The target was a bacterial DUF2283 domain-containing protein.

Target sequence: MAALKIYFDAEAKTLTVWFDNPENEFIAEETGQEVILIKDKDGKVIGFERLHYEMASIDDLTIEAVAI

Starting minibinder sequence: SSALSYRENFVIGLLIALYGPGGAISVDANGRIRVDREAFRRAMRAIIDDEDDRADFDEAFAEAVADEPDGEISLEIAAQALEAFEERRARRRQ

Structure prediction before any mutation:
Amino acid sequence: MAALKIYFDAEAKTLTVWFDNPENEFIAEETGQEVILIKDKDGKVIGFERLHYEMASIDDLTIEAVAI
Amino acid sequence: SSALSYRENFVIGLLIALYGPGGAISVDANGRIRVDREAFRRAMRAIIDDEDDRADFDEAFAEAVADEPDGEISLEIAAQALEAFEERRARRRQ
Repeated sequence: MAALKIYFDAEAKTLTVWFDNPENEFIAEETGQEVILIKDKDGKVIGFERLHYEMASIDDLTIEAVAI
Repeated sequence: SSALSYRENFVIGLLIALYGPGGAISVDANGRIRVDREAFRRAMRAIIDDEDDRADFDEAFAEAVADEPDGEISLEIAAQALEAFEERRARRRQ
């Protein structure tokens, strides 16, 4: 899967970006910048999770469709 | 339009995670993805913990943007910087 997927969890205040199948997650490593590297079993990064992300509402988010 | 490479997705994902969906990435009039070059540099350095690896990135980045304007670079140039960083790091660690 080559498409980027963005998930926002308003209760947890996390923004997660995936660019591979989330079912492949093996380990999550914190970087010290409140960004977690999500890696598969081969150590390849397949996503990022930003902690303490604040978004007031989905209506404040500007979404541009990227037709590739 | 072809699918983005792994490295292109890595760059986009990293910048979205650190700066939000529109913070360091824009789309130009031709539909091409543009990247704030300083934001990209800072983001990469923020997730690299080893000083020697960070120096490898600094050199790879400097080469990749040597002929580019200040401000924004193409996604392809950012991905090339990442590739060059990986190559430099691999050579040093052998």

All structures and binding effects described here were predicted by computation, and none were measured.

The first mutant made the binder replacements Y6Q and A46N, and it ranked far worse than the starting sequence, which remained the working design. Y6, on the binder's first helix, had rested against target F19 and K44 and hydrogen-bonded to the backbone of target V45. A46, on the second helix, had touched target Q33. The mutant could not be placed confidently on the target, perhaps because polar amides were poor substitutes for that packing.

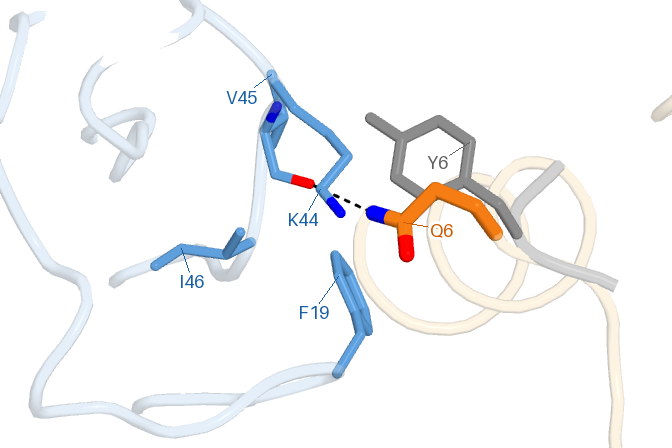
Y6Q is shown with the old side chain in gray, the new one in orange, and target F19, K44 and V45 in blue. Only one of the repeated predictions is pictured each time, with dashes for its possible hydrogen bonds; the discussion ignores those that don't recur across predictions.

L18E with I47K also scored far below the working design. Binder L18 had packed against target V35, and binder I47 against target T31. No reliable complex emerged, and a plausible reason was the cost of burying charges where hydrocarbon side chains had sat.

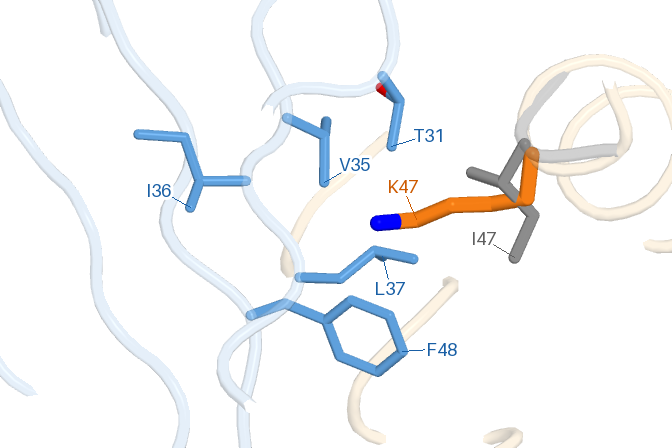
I47K is overlaid on the earlier design's pose, near target T31, V35 and L37.

F10Y and A17V, both on the first helix, were predicted to strengthen binding. Binder Y10 kept the old ring's contacts with target F19, V45 and F48. Binder V17 retained alanine's contact with target F48 and its backbone hydrogen bond to target R50, while adding packing against target V17, V35 and R50. The branched side chain seemed to fill spare room, although its effect could not be separated from the tyrosine's. Both replacements entered the working design.

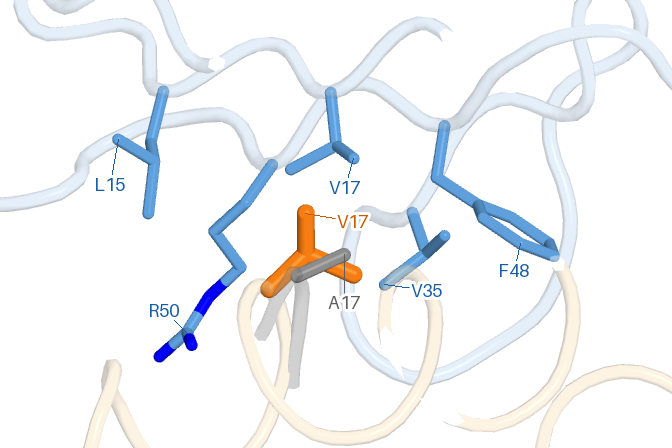
A17V is shown among target V17, V35, F48 and R50.

Combining N9F with the reversal V17A was computed to be highly unfavorable. Binder N9 had hydrogen-bonded to the backbone of target A2 and leaned on target L4 and F19, whereas the mutant had no dependable placement. Since alanine at position 17 had been tolerated at the start, suspicion fell on the phenylalanine, whose side chain could not make that bond.

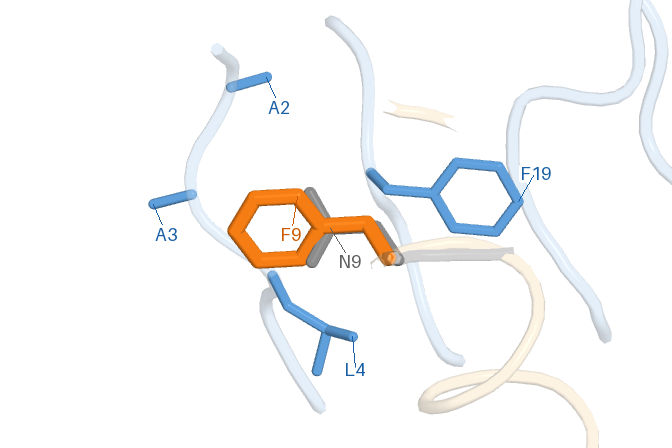
N9F is laid onto the earlier design's pose beside target A2, L4 and F19.

A mutant carrying Y6Q and V17F ranked far worse than the working design. Its position on the target was uncertain, so only the old contacts offered clues. It removed the binder ring lying against target F19, K44 and V45, and introduced another where valine had fitted between target V17, V35 and F48. Lost packing, crowding or both could have been responsible.

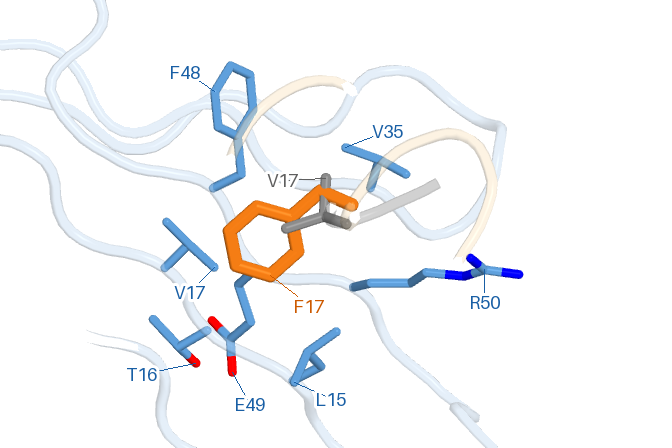
V17F appears with target V17, V35, F48 and R50.

Y10M paired with P21L scored below the working design. Binder M10 still reached target F19, V45 and F48, and the loop residue L21 picked up target L61, T62 and I63, where proline had made no lasting contact. The contacts alone did not explain the decline, though flexible methionine may have matched the target's aromatic rings less well than tyrosine.

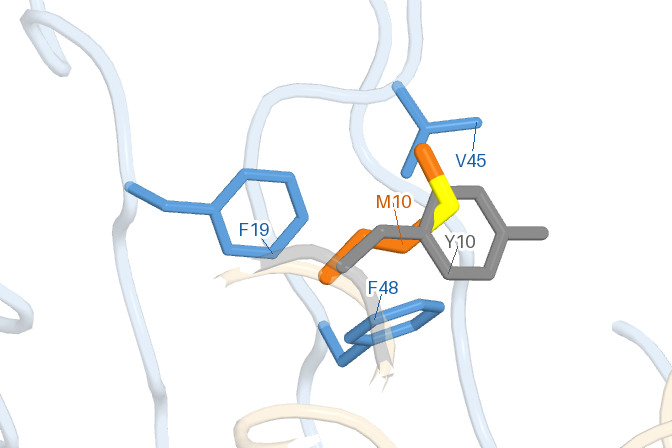
Y10M is drawn next to target F19, V45 and F48.

Together, Y10V and V17W were predicted to weaken binding greatly, and they yielded no trustworthy bound structure. Valine was probably too short to cover target F19, V45 and F48 as binder Y10 had, while tryptophan was probably too large for the space near target V35. Moving bulk along the helix did not appear to preserve the fit.

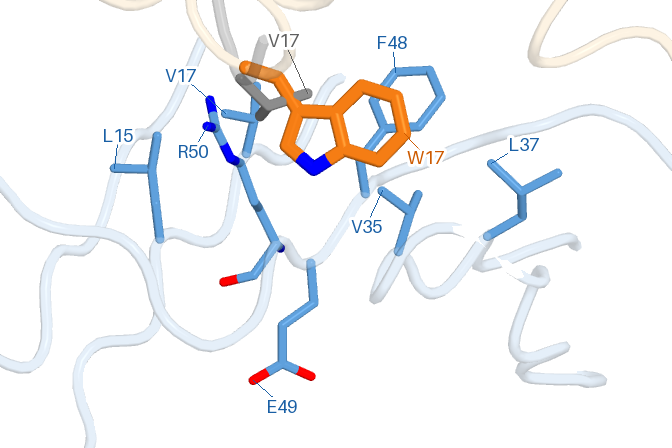
V17W is shown with target V17, V35, L37 and F48 around it.

The next mutant, Y6D with D49Q, ranked worse than the working design. Binder D6 formed a salt bridge with target K44 but gave up tyrosine's packing on target F19 and V45 and its hydrogen bond. Binder Q49, like the aspartate before it, only grazed the target loop around T31. Elsewhere, binder Y10 lost target F19 and binder I47 lost target L37. The new charge pair apparently could not repay those losses.

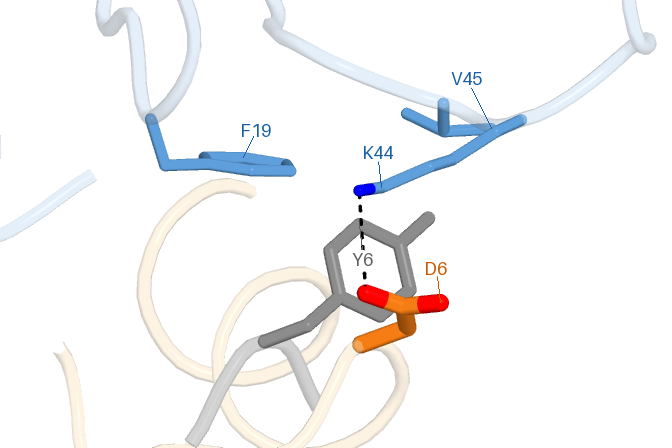
Y6D is pictured alongside target F19, K44 and V45.

N9F and L18W scored far below the working design, leaving no credible arrangement of the two proteins. Binder L18 had sat against target Q33 and V35, with its backbone hydrogen-bonded to target R50. A bulky indole might have disturbed that close approach, but N9F had already appeared in a poorly ranked mutant and could have accounted for the drop itself.

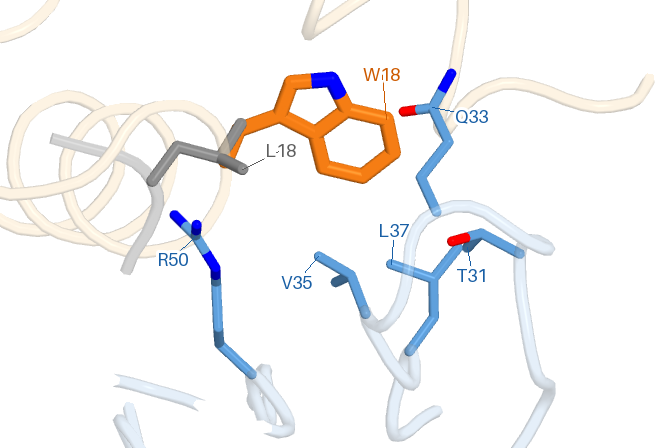
L18W is shown near target Q33, V35 and R50.

The pairing of N9Y and I47W was computed to be strongly unfavorable. In the working design, binder I47 lay against V35 and L37 on a target strand, and binder N9 bonded to the backbone of target A2. The mutant's contacts could not be established, but either large, rigid ring may have been hard to accommodate.

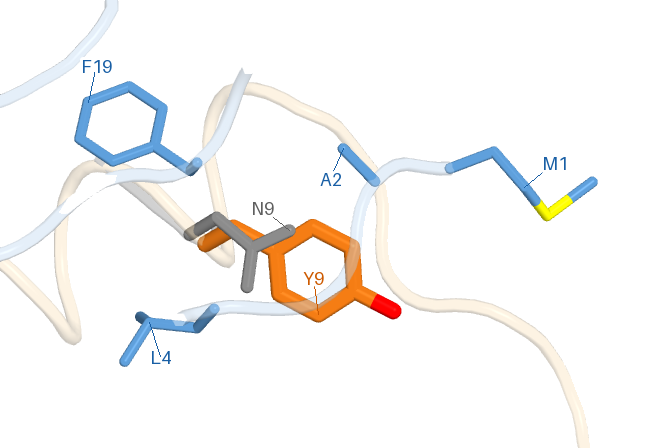
N9Y is superimposed on the earlier design's pose, with target M1, A2, L4 and F19.

With N9R and I33K, the binder scored above the working design. Binder R9 packed against target F19 and hydrogen-bonded to its backbone, in place of asparagine's bond to target A2. Arginine's flexible stem and polar tip may have suited a site offering both a ring and an accessible backbone. K33, on the binder's second strand, just brushed target A67, where isoleucine had lacked a steady partner. Binder V17 also traded its contact with target V17 for target E49. Both replacements were carried forward.

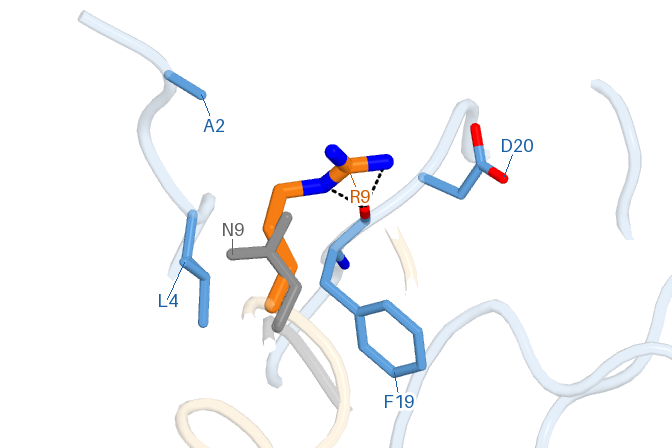
N9R is drawn with target A2, L4, F19 and D20.

Y6P plus D49Y ranked far worse than this new working design. Binder P6 only skimmed target K44, losing tyrosine's packing and hydrogen bond, and proline may also have distorted the helix. Binder Y49 found no stable contact, whereas aspartate had touched target T31 and bonded to the backbone of target G32. Binder V17 regained target V17 but lost packing on target E49 and R50, and binder I47 parted from target L37.

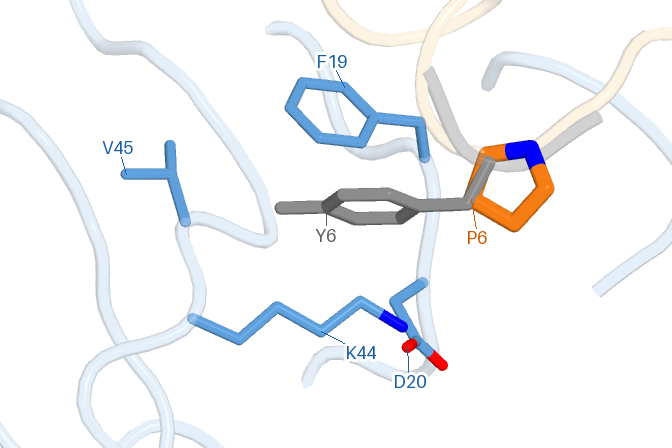
Y6P appears beside target F19, K44 and V45.

A3P and G13A were computed to be favorable. Binder G13 had been only marginally in touch with target L4, V17 and F48, while alanine packed against target V17, F19 and F48. Its methyl group plausibly filled a small hydrophobic gap and steadied the helix. Binder P3 lost alanine's faint contact with target I68, though it might have helped by stiffening its loop. The pair joined the working design, with their separate contributions unresolved.

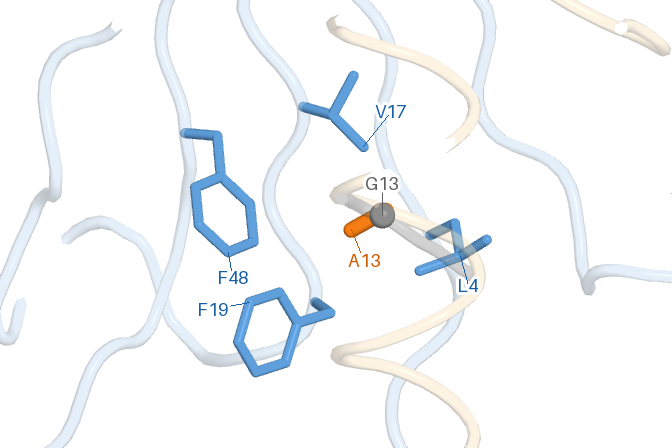
G13A is shown facing target L4, V17, F19 and F48.

Introducing Y10R and L14I was predicted to weaken binding sharply, and no convincing complex was obtained. Binder Y10 and L14 had both pressed against target F48. Arginine would have brought a charge to that nonpolar surface, and isoleucine, which branches closer to the backbone than leucine, may have fitted less comfortably.

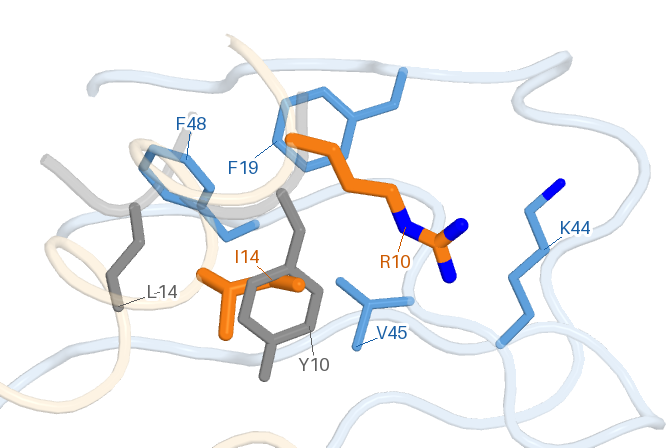
Y10R and L14I are shown with target F19, V45 and F48.

The L4Y and L14F mutant scored far below the working design, with its bound geometry unresolved. Binder L4, in a loop, had no persistent target contact by this stage, so the contacts said little about its replacement. At binder position 14, a rigid phenyl ring may have crowded target F48 where leucine had fitted.

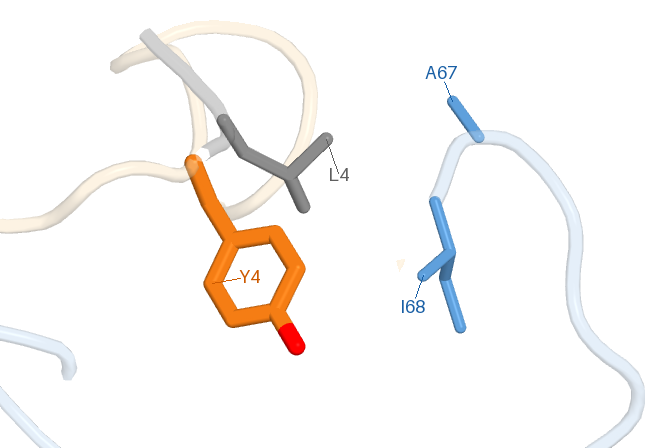
L4Y is pictured near target A67 and I68.

Y10D combined with K33G ranked far worse and could not be positioned reliably. Aspartate offered a short, charged side chain where binder Y10 had covered target F19, V45 and F48, which was likely a poor exchange. Glycine removed a binder side chain that by then lay against target I68, and it may have loosened the strand as well.

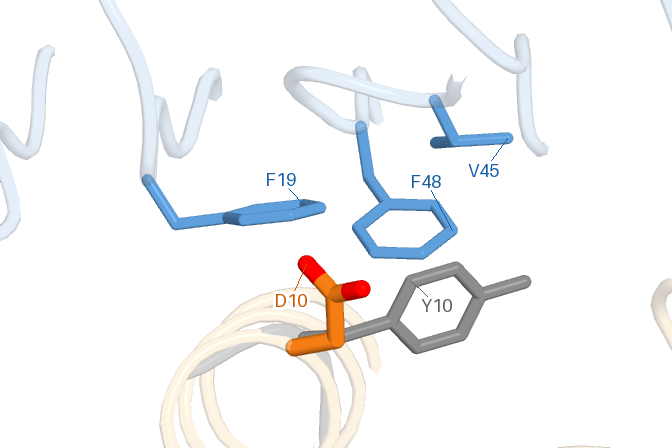
Y10D is placed on the earlier design's pose next to target F19, V45 and F48.

R9L and L14I were computed to be very unfavorable, and the modelled complex was too uncertain to interpret. Leucine at binder position 9 could not reproduce arginine's hydrogen bond to the backbone of target F19. However, L14I again reshaped the side chain facing target F48, so neither replacement could be singled out.

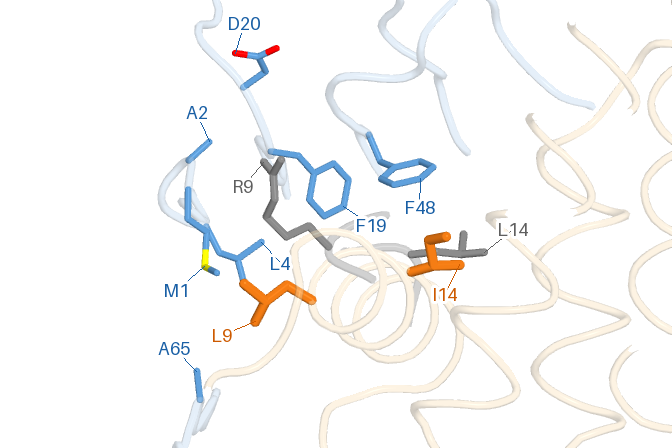
R9L and L14I are drawn with target L4, F19, D20 and F48.

Y6L with Y10W scored far below the working design and gave no well-defined binding mode. The two binder tyrosines had shared target F19. Leucine lacked the hydroxyl to bond with the backbone of target V45, and tryptophan may have been too broad for the site beside target F48.

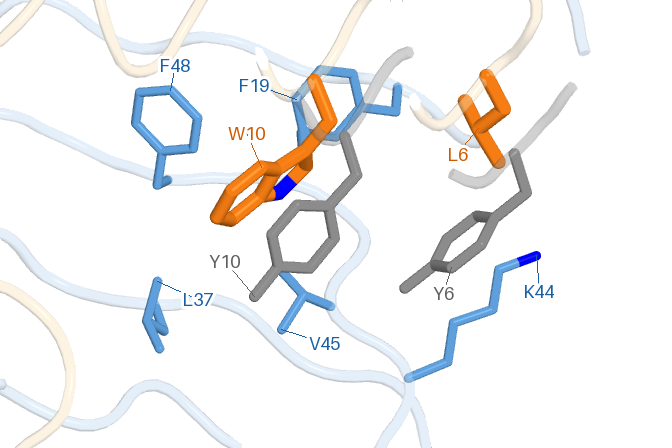
Y10W and Y6L are shown among target F19, K44, V45 and F48.

The best design overall carried A3P, N9R, F10Y, G13A, A17V and I33K. It ranked far better than the start, and its interface was predicted with confidence.

Final sequence: SSPLSYRERYVIALLIVLYGPGGAISVDANGRKRVDREAFRRAMRAIIDDEDDRADFDEAFAEAVADEPDGEISLEIAAQALEAFEERRARRRQ

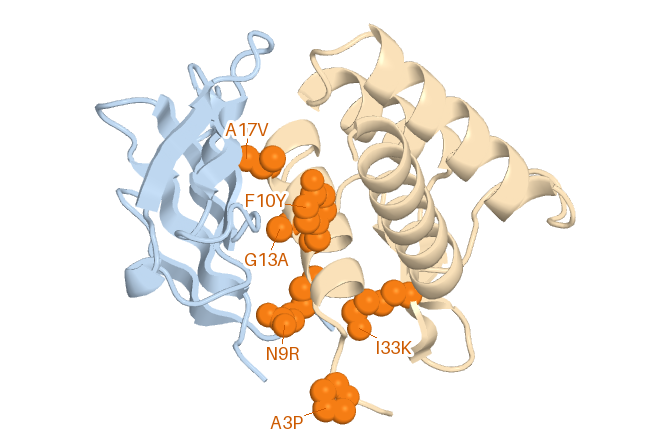
The whole final complex is shown with the target in pale blue, the binder in pale orange, and side chains that differ from the start as orange spheres.

The predictions favored a binder helix closely fitted to the hydrophobic surface around target V17, F19, V45 and F48. On the binder, that meant tyrosine at 6 for packing and a hydrogen bond to the target backbone, tyrosine at 10 for aromatic contact, and a flexible hydrogen-bond donor such as arginine at 9. Small nonpolar residues suited the close quarters, with alanine at 13 and valine at 17. Binder I12, L14, I16 and L18 completed that face, while binder I47 covered target V35, L37 and F48 from the second helix. Binder K33, A46 and D49 added contacts with target loops.

Because replacements always came in pairs, the lessons for single positions remained inferences. The predictions argued against losing the tyrosine at binder position 6, putting aromatic rings or leucine at 9, or replacing the leucine at 14. They also disfavored charges at 10, 18 or 47, tryptophan at 10, and large rings at 17, 18 or 47. They leaned instead toward modest additions that filled gaps while keeping hydrogen bonds to the target's backbone.